# Editing a nanobody against a Toprim domain-containing protein

The target is a Toprim domain-containing protein from unclassified Candidatus Bathyarchaeota, possibly just one domain of it.

Target sequence: MPSIYLNRLSKEERRKLEIYRDLESLAYEMNLTLDAVIVEGSHDKATLKSLGFKIPILQVSCGRTFNQIVDDMVEKFKKVAILTDFDEEGERISRKLTELMERGGVKVDSFYRNSFKKLMKEAGLTTLESIYTLKQELFSRT

Starting nanobody, numbered sequentially along the chain: DVQLQASGGGSVQAGGSLRLSCVASQNIFGMSFAGWYRQVPGSQRERVALIIGGITGYAGSVEGRFTISRDNAKNSIYLQMNNLKPEDSAVYYCRATGDDIYWGQGTQVTVSS

Folding the sequences together gives this model.
Amino acid sequence: MPSIYLNRLSKEERRKLEIYRDLESLAYEMNLTLDAVIVEGSHDKATLKSLGFKIPILQVSCGRTFNQIVDDMVEKFKKVAILTDFDEEGERISRKLTELMERGGVKVDSFYRNSFKKLMKEAGLTTLESIYTLKQELFSRT
Amino acid sequence: DVQLQASGGGSVQAGGSLRLSCVASQNIFGMSFAGWYRQVPGSQRERVALIIGGITGYAGSVEGRFTISRDNAKNSIYLQMNNLKPEDSAVYYCRATGDDIYWGQGTQVTVSS
């Protein structure tokens, strides 16, 4: 890790670095407590992997319907979180998936989505993919 | 090994307040996930509040009434519980996650009508 340039970060960059570290800590806790996480697309999946997620990451935009995704998940998982984007469309998807999953007996733990939302808002971010951009800004500057 | 000691429980009338404390034997709360959970006999242990980095989160049933906080100098987290209700009666457990998951022994909270 490029730790030597931390001393050259602005106050705003240091604040964003702290938020990024908090996101990593949240991912670590989710690895320990959840069976799986649902995201919108492949870029979001890659972003969560870069954040340190080790549990299964499932995509909504994979050519299957919400019902098909939920049917597969009910068979495999008991406790999940939904990390679709925090814009209007992502919130709508989250509500619909939560409804379907809980009807099917899968617990959706909204705490993790709400925690991501709060942390990302502090960093001025609304899409999950933008976390990767933030990482590049913080750690690619040598 | 990290040892967690929860305290501050007791009996209180509905509408009252209590402040729970959890002290760690090592400086773990500043670098890890921490939280408060509660359990009534015959039920699963449920998450009440947690703190990670600069954020806090609460169960819907306690939001607005309970506040989790951290004091890294004392290796401690706290749960300020205001406007207590009979349904808040439970054994309260603190938890820290570092290199492993660590639980406190629990402290009883009893809220009478």
């Amino acid at each position: 890790m490029p730790s030597i340039y931390l001393n050259r970060l602005s106050k705003e960059e240091r604040r964003k670095l702290e938020i990024y570290r908090d996101l990593e800590s949240l991912a670590y806790e989710m690895n320990l407590t959840l069976d799986a996480v649902i995201v919108e697309g492949s870029h979001d999946k890659a972003t969560l992997k870069s954040l340190g997620f080790k549990i299964p990451i499932l995509q909504v935009s994979c050519g299957r319907t919400f019902n098909q995704i939920v049917d597969d998940m009910v068979e495999k998982f008991k406790k999940v979180a939904i990390l679709t984007d925090f814009d209007e469309e992502g919130e709508r998807i989250s509500r619909k998936l939560t409804e379907l999953m809980e009807r099917g007996g899968v617990k959706v733990d909204s705490f993790y989505r709400n925690s991501f939302k709060k942390l990302m808002k502090e960093a001025g971010l609304t899409t999950l993919e933008s976390i990767y951009t933030l990482k590049q800004e913080l750690f690619s500057r040598t | 090994d990290v040892q967690l000691q929860a305290s501050g429980g007791g009996s209180v009338q509905a509408g009252g307040s209590l402040r729970l404390s959890c002290v760690a034997s090592q400086n773990i709360f500043g670098m890890s996930f921490a939280g408060w959970y509660r359990q009534v006999p015959g039920s699963q242990r449920e998450r009440v509040a947690l703190i990670i980095g600069g954020i806090t989160g609460y169960a819907g049933s306690v939001e607005g009434r309970f506040t989790i906080s951290r004091d890294n100098a004392k290796n401690s987290i706290y749960l300020q519980m205001n406007n207590l209700k009979p349904e808040d009666s439970a054994v309260y457990y603190c938890r820290a996650t570092g290199d492993d998951i660590y639980w406190g022994q629990g402290t009883q909270v009893t809220v009478s009508s």

All structures here are modeled, so read every effect on binding as a prediction rather than a measurement.

## F33Y and Y58I

The starting nanobody is our first reference. Its F33, in CDR1, rests against target E29, while Y58 in CDR2 only grazes target F111. After F33Y and Y58I, predicted binding deteriorates.

The mutant cannot be placed reliably on the target, leaving no new contacts to interpret. Tyrosine's extra hydroxyl may crowd position 33, but either edit could be responsible.

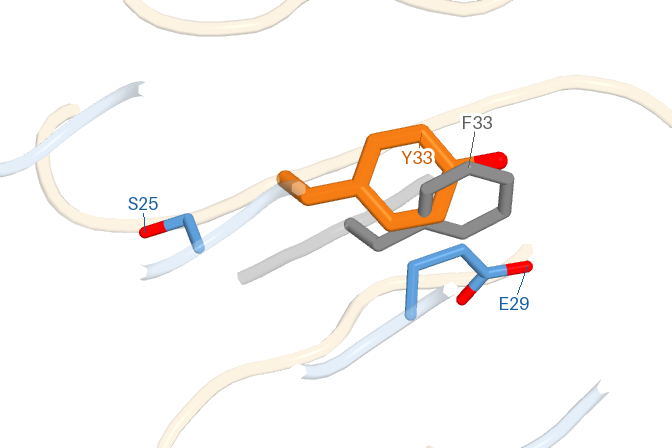
F33Y near target S25 and E29, with the old side chain in gray, the new one in orange and target residues in blue. In every panel, a dashed line is a polar contact in that particular model; the text goes by what most predictions agree on, which may be fewer bonds.

## I52R

In CDR2, I52 lies against S25 and L26 on a target helix. Swapped into the reference, I52R is predicted to impair binding.

Again the pose is uncertain. A long, charged arginine is probably a poor substitute for a compact hydrophobic group beside the target's leucine.

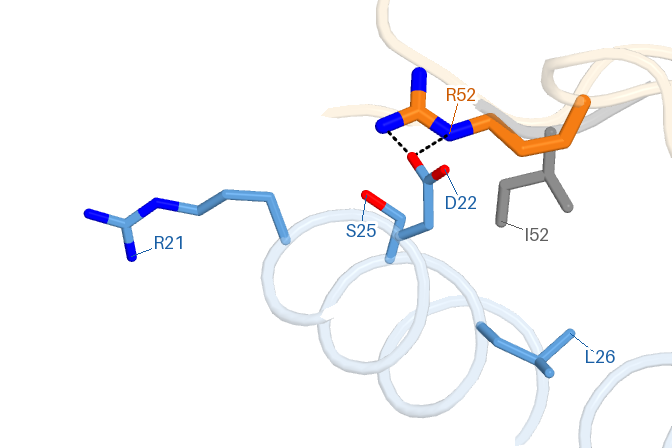
I52R with target R21, D22, S25 and L26.

## F33V

This edit trades the ring resting on target E29 for a small, branched side chain. Predicted binding moves sharply upward, and the mutant becomes the reference.

V33 keeps E29 and adds target L26. In CDR3, T97 now also leans on E29, and D99 gains a backbone hydrogen bond to target Y28. Removing the ring likely lets the nanobody settle closer to this helix.

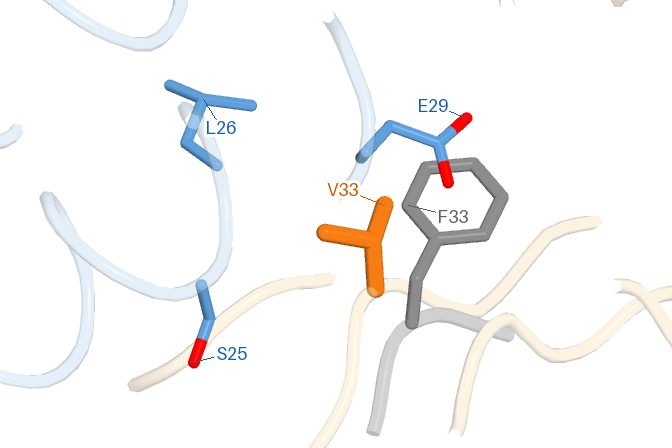
F33V with target S25, L26 and E29.

## I52V

In the new reference, I52 touches target D22, S25 and L26. Predicted binding after I52V remains comparable, so the edit is not kept.

Valine gives up S25 but holds D22 and L26. A slightly smaller hydrophobic group seems sufficient here.

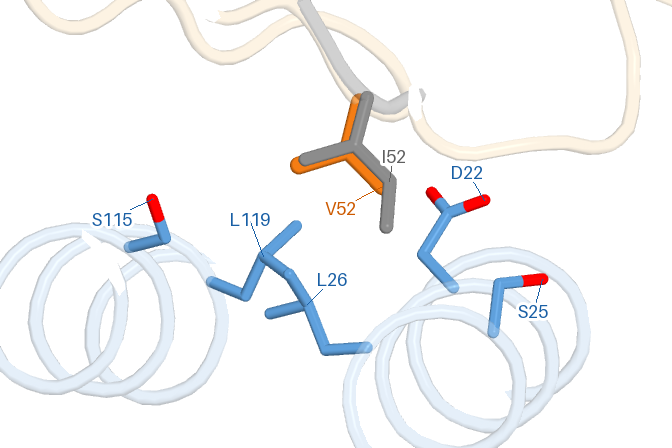
I52V with target D22, S25, L26, S115 and L119.

## I52P and T97P

Besides I52's contacts with that helix, this mutant alters T97, which sits against target Y28 and E29 and hydrogen bonds to the latter. Together, the prolines are predicted to impair binding severely.

No dependable pose emerges. Proline restricts the backbone and has no hydrogen to donate to a hydrogen bond, so either loop could be disrupted.

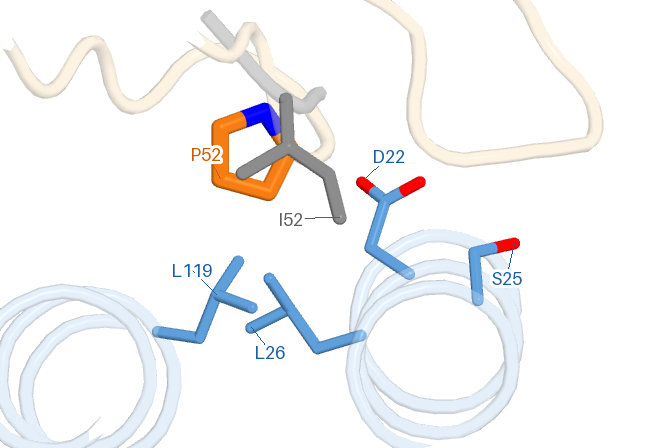
I52P with target D22, S25, L26 and L119.

## G54D and G98N

G54 in CDR2 skims target D22 and E122, and G98 in CDR3 skims Y28. With G54D and G98N, predicted binding shows no real shift, and the reference stands.

D54 makes no lasting contact, and N98 is still marginal to Y28. Both positions appear peripheral enough to tolerate these polar side chains.

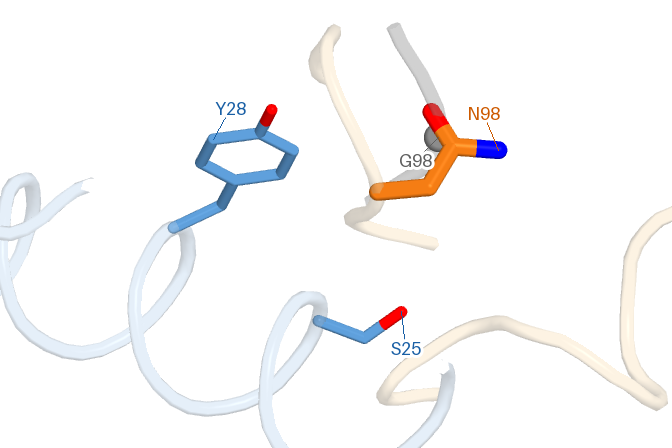
G98N with target S25 and Y28, the old binder overlaid on the new pose.

## G53N and I55F

Within CDR2, G53 hardly reaches target D22, while I55 nestles against S115, K118 and L119 on another target helix. Modeled binding deteriorates after G53N and I55F.

N53 hydrogen bonds to D22 and S25, and F55 adds D22 to the old contacts. However, T97 no longer packs against E29, and D99 loses its backbone bond to Y28. Extra bulk in CDR2 may tilt the nanobody at CDR3's expense, though the two edits cannot be separated.

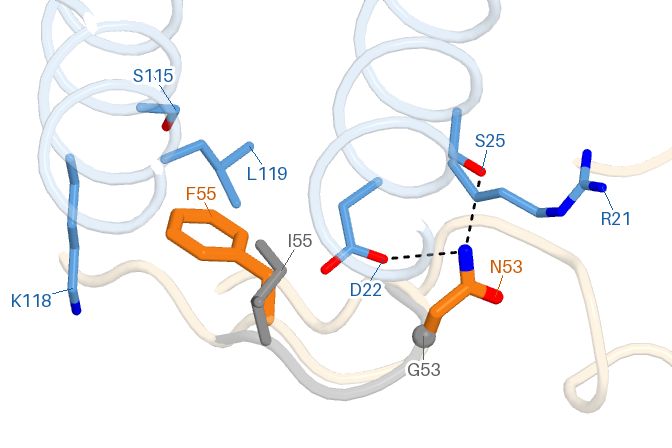
I55F and G53N with target D22, S25, S115, K118 and L119, the old binder overlaid on the new pose.

## G57V

G57, also in CDR2, only brushes target F111 and K118. Introducing G57V is predicted to boost binding, and this becomes the reference.

The valine sits against F111, N114 and S115, and binder I52 picks up target L119. A modest nonpolar side chain probably fills space that glycine left empty.

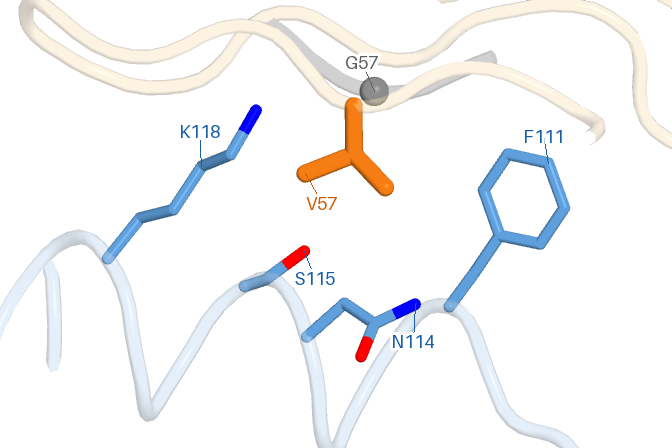
G57V with target F111, N114, S115 and K118.

## L50Y

The nanobody's L50, in CDR2, leans on target F111. For L50Y, the predicted direction of binding is downward, so leucine stays.

Tyrosine retains F111 and hydrogen bonds to target E29, while V33 gains S25. But I52 loses L119 and V57 loses N114. The larger ring may push neighboring residues off that helix, costing more than the hydrogen bond returns.

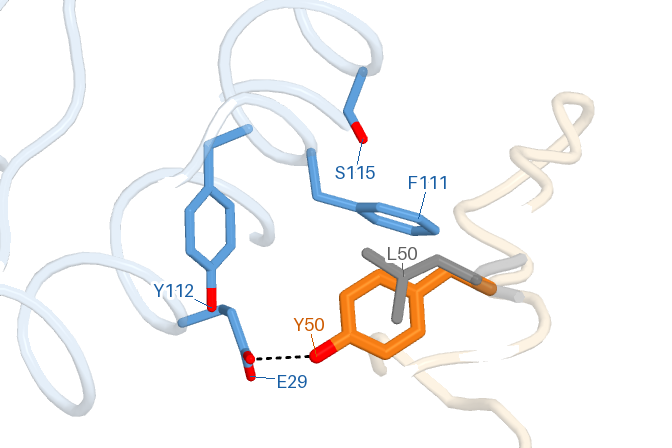
L50Y with target E29, F111, Y112 and S115.

## I55V

This edit shortens I55, which touches target S115, K118 and L119. Predicted binding improves, and I55V joins the reference.

V55 keeps K118 and L119 and lets go of S115. The contacts alone do not explain the gain, though a smaller side chain may sit more comfortably here.

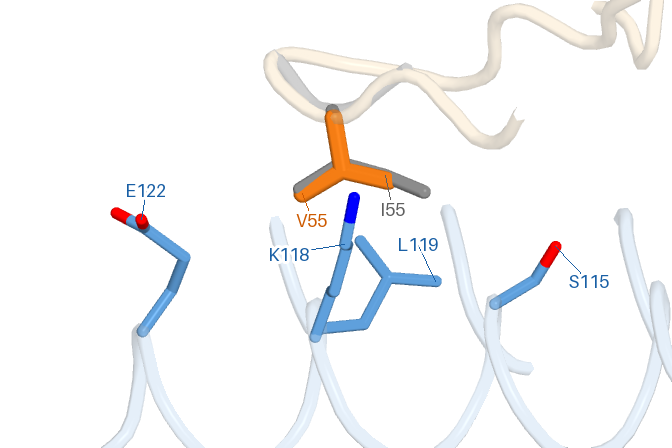
I55V with target S115, K118, L119 and E122.

## M31R and D100G

M31 in CDR1 just grazes target S25, and D100 in CDR3 has no consistent target contact. Added to the reference, M31R and D100G boost predicted binding, and both are carried forward.

R31 remains marginal, and G100 lightly touches target Y28 and L32. The clearer change is at framework R47, which forms a salt bridge with target E29 and is no longer close to the like-charged K79. That improved charge pairing may explain the gain, but neither edit can claim it alone.

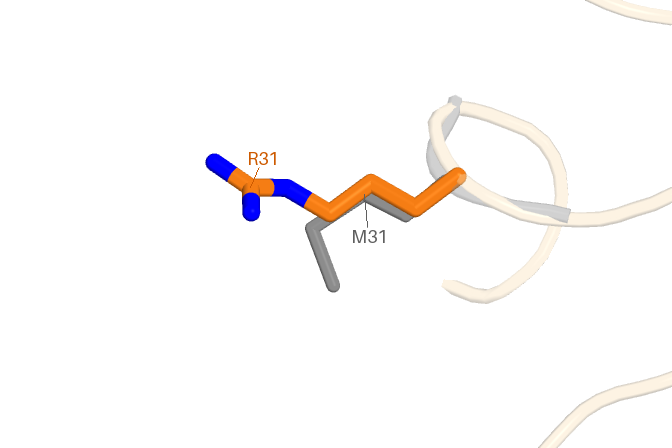
M31R, with no target residue close enough to be drawn.

## G30R and D99R

G30 in CDR1 makes no steady contact, while D99 has its backbone hydrogen bond to target Y28. With G30R and D99R, predicted binding holds level, and neither is kept.

R30 finds no partner, and R99 preserves the backbone bond. R31 gains a salt bridge to target E18, but R47 loses its bridge to E29 and is near K79 again. These changes may cancel.

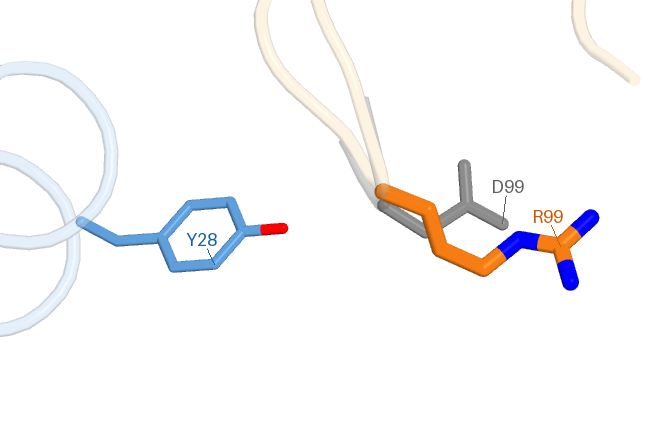
D99R with target Y28.

## G30R and G54S

Here G30R, at a position without a stable target contact, is paired with an edit to G54, which skims target D22 and E122. Predicted binding remains comparable, leaving the reference unchanged.

S54 hydrogen bonds to E122, and R31 again bridges to E18, while R30 stays unengaged. Exposed polar contacts compete with water, which may be why they add little.

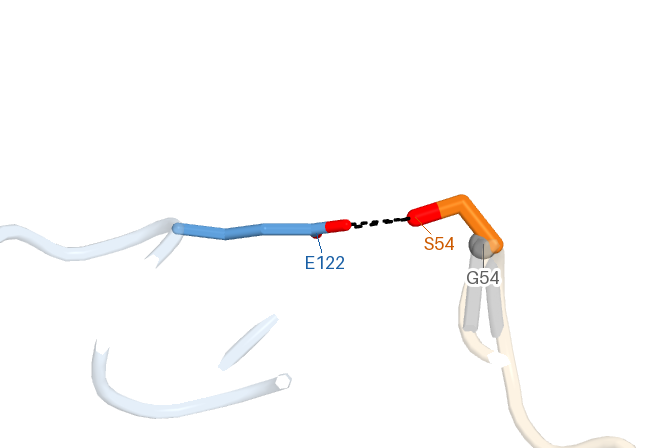
G54S with target E122.

## G54S and D99R

This mutant combines edits at the lightly contacting G54 and at D99, backbone-bonded to target Y28. The pair does not appreciably alter predicted binding and is set aside.

S54 reaches E122 again, and the bond to Y28 survives. Since reversing the charge at 99 is tolerated, its backbone seems to be what counts.

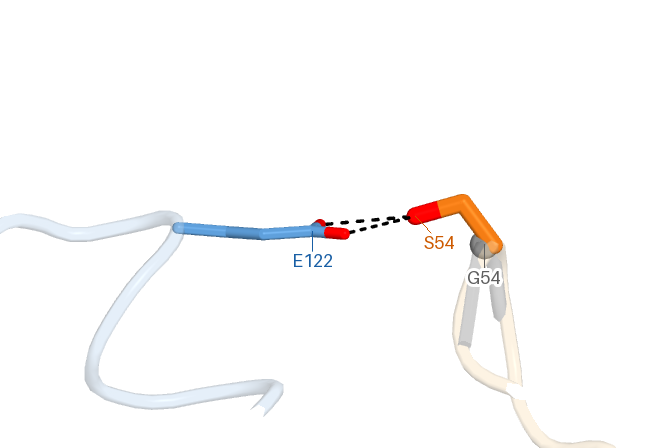
G54S beside target E122.

## L50P

Proline now replaces the leucine resting on target F111. Predicted binding heads steeply downward, and L50 is retained.

P50 still touches F111, V33 gains that residue too, and V57 gains K118. Yet R47 loses its salt bridge to E29 and its packing against target Y112. Proline may distort the strand leading into CDR2. Together with L50Y, this suggests that position 50 needs a shape that leaves its neighbors undisturbed.

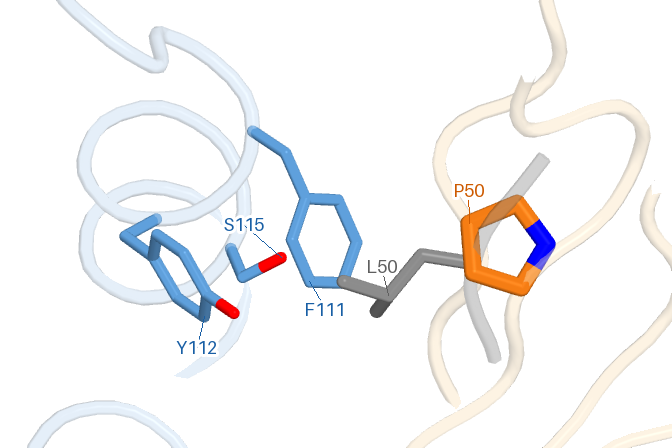
L50P with target F111, Y112 and S115.

## Y58V

The nanobody's Y58 makes only glancing contact with target F111. After Y58V, modeled binding is about the same, and the reference stands.

Valine is equally marginal, so the ring appears dispensable. This hints that F33Y was the more harmful partner of Y58I earlier, although both the substitution and the reference differ.

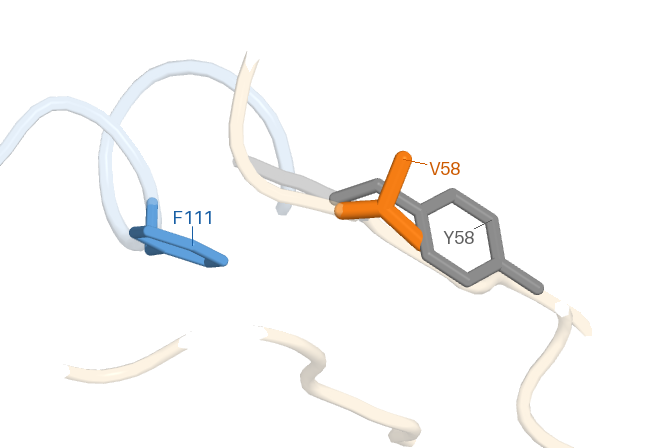
Y58V with target F111.

## S32A and G54S

S32 in CDR1 has no persistent target contact, and G54 lies at the fringe of target D22 and E122. Swapped in together, S32A and G54S leave predicted binding essentially unchanged and are not adopted.

A32 stays unengaged, V33 gains target S25, and S54 bonds to E122. That hydrogen bond has brought no clear benefit in any of its pairings.

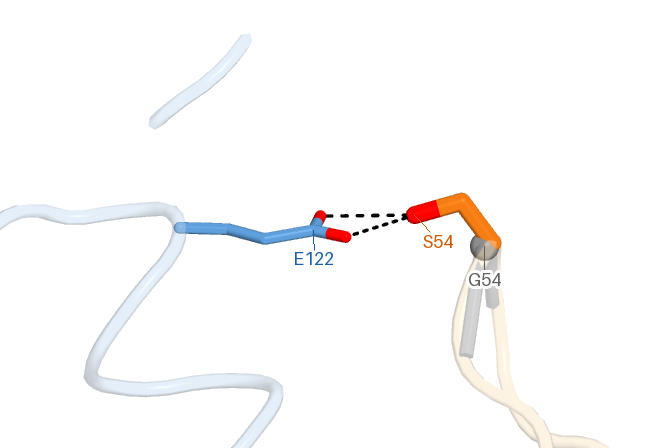
G54S near target E122.

## I52V and G98F

At this stage I52 touches target D22 and L119, and G98 grazes Y28. With I52V and G98F, the predicted trend in binding is upward, and both edits are kept.

V52 sits against D22 and L26, V33 gains S25, and F98 still only grazes Y28. I52V alone was neutral in an earlier reference, so the gain could come from F98, the pairing or the changed surroundings. The contacts do not settle it.

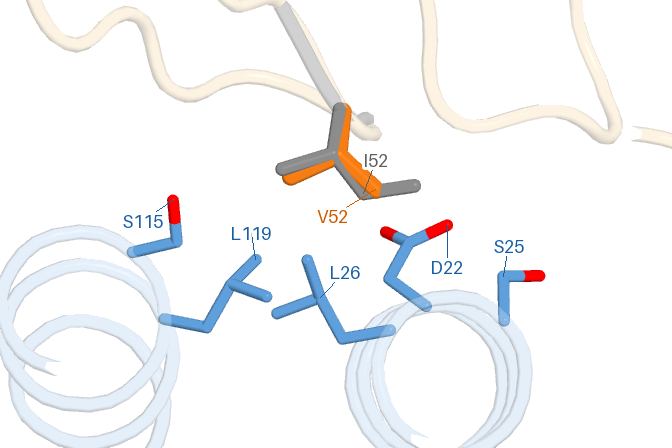
I52V with target D22, S25, L26, S115 and L119.

## What this target wants from a binder

The best design carries M31R, F33V, I52V, I55V, G57V, G98F and D100G. Its modeled interface is confident, and it is predicted to bind far better than the starting nanobody.

Final sequence: DVQLQASGGGSVQAGGSLRLSCVASQNIFGRSVAGWYRQVPGSQRERVALIVGGVTVYAGSVEGRFTISRDNAKNSIYLQMNNLKPEDSAVYYCRATFDGIYWGQGTQVTVSS

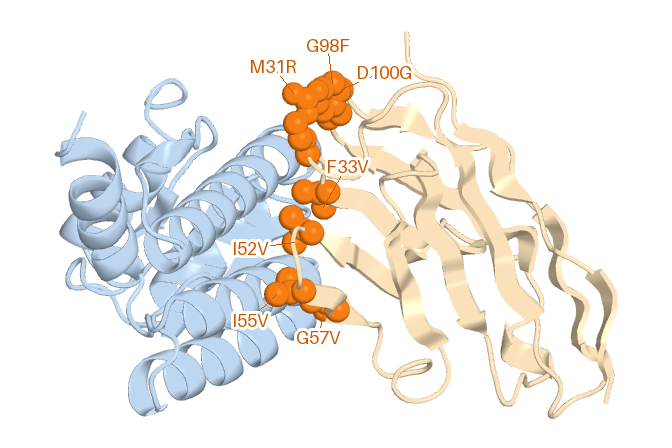
The final complex, with the target in pale blue, the binder in pale orange and side chains that differ from the start as orange spheres.

The predictions favor compact hydrophobic side chains against two helical stretches of the target. On one, binder V33 covers S25, L26 and E29, while position 52, valine or isoleucine, lies by D22. On the other, L50 and V57 meet F111, and V55 meets K118 and L119.

Polar contacts in the favored design center on target E29, which forms salt bridges with binder R47 and R95 and a hydrogen bond with T97. Backbone hydrogen bonds link binder T56 to K118 and D99 to Y28, and binder I101 rests on L32. Binder positions 30, 32, 54, 58 and 99 tolerate the side chains tried, with no clear predicted gain.

The predictions argue against aromatic rings at 33 and 50, arginine at 52 and proline at 50. Added bulk at 53 and 55, and prolines at 52 and 97, are also disfavored, though only tested as pairs. Above all, they favor a close fit across both helices over extra hydrogen bonds that disturb existing contacts.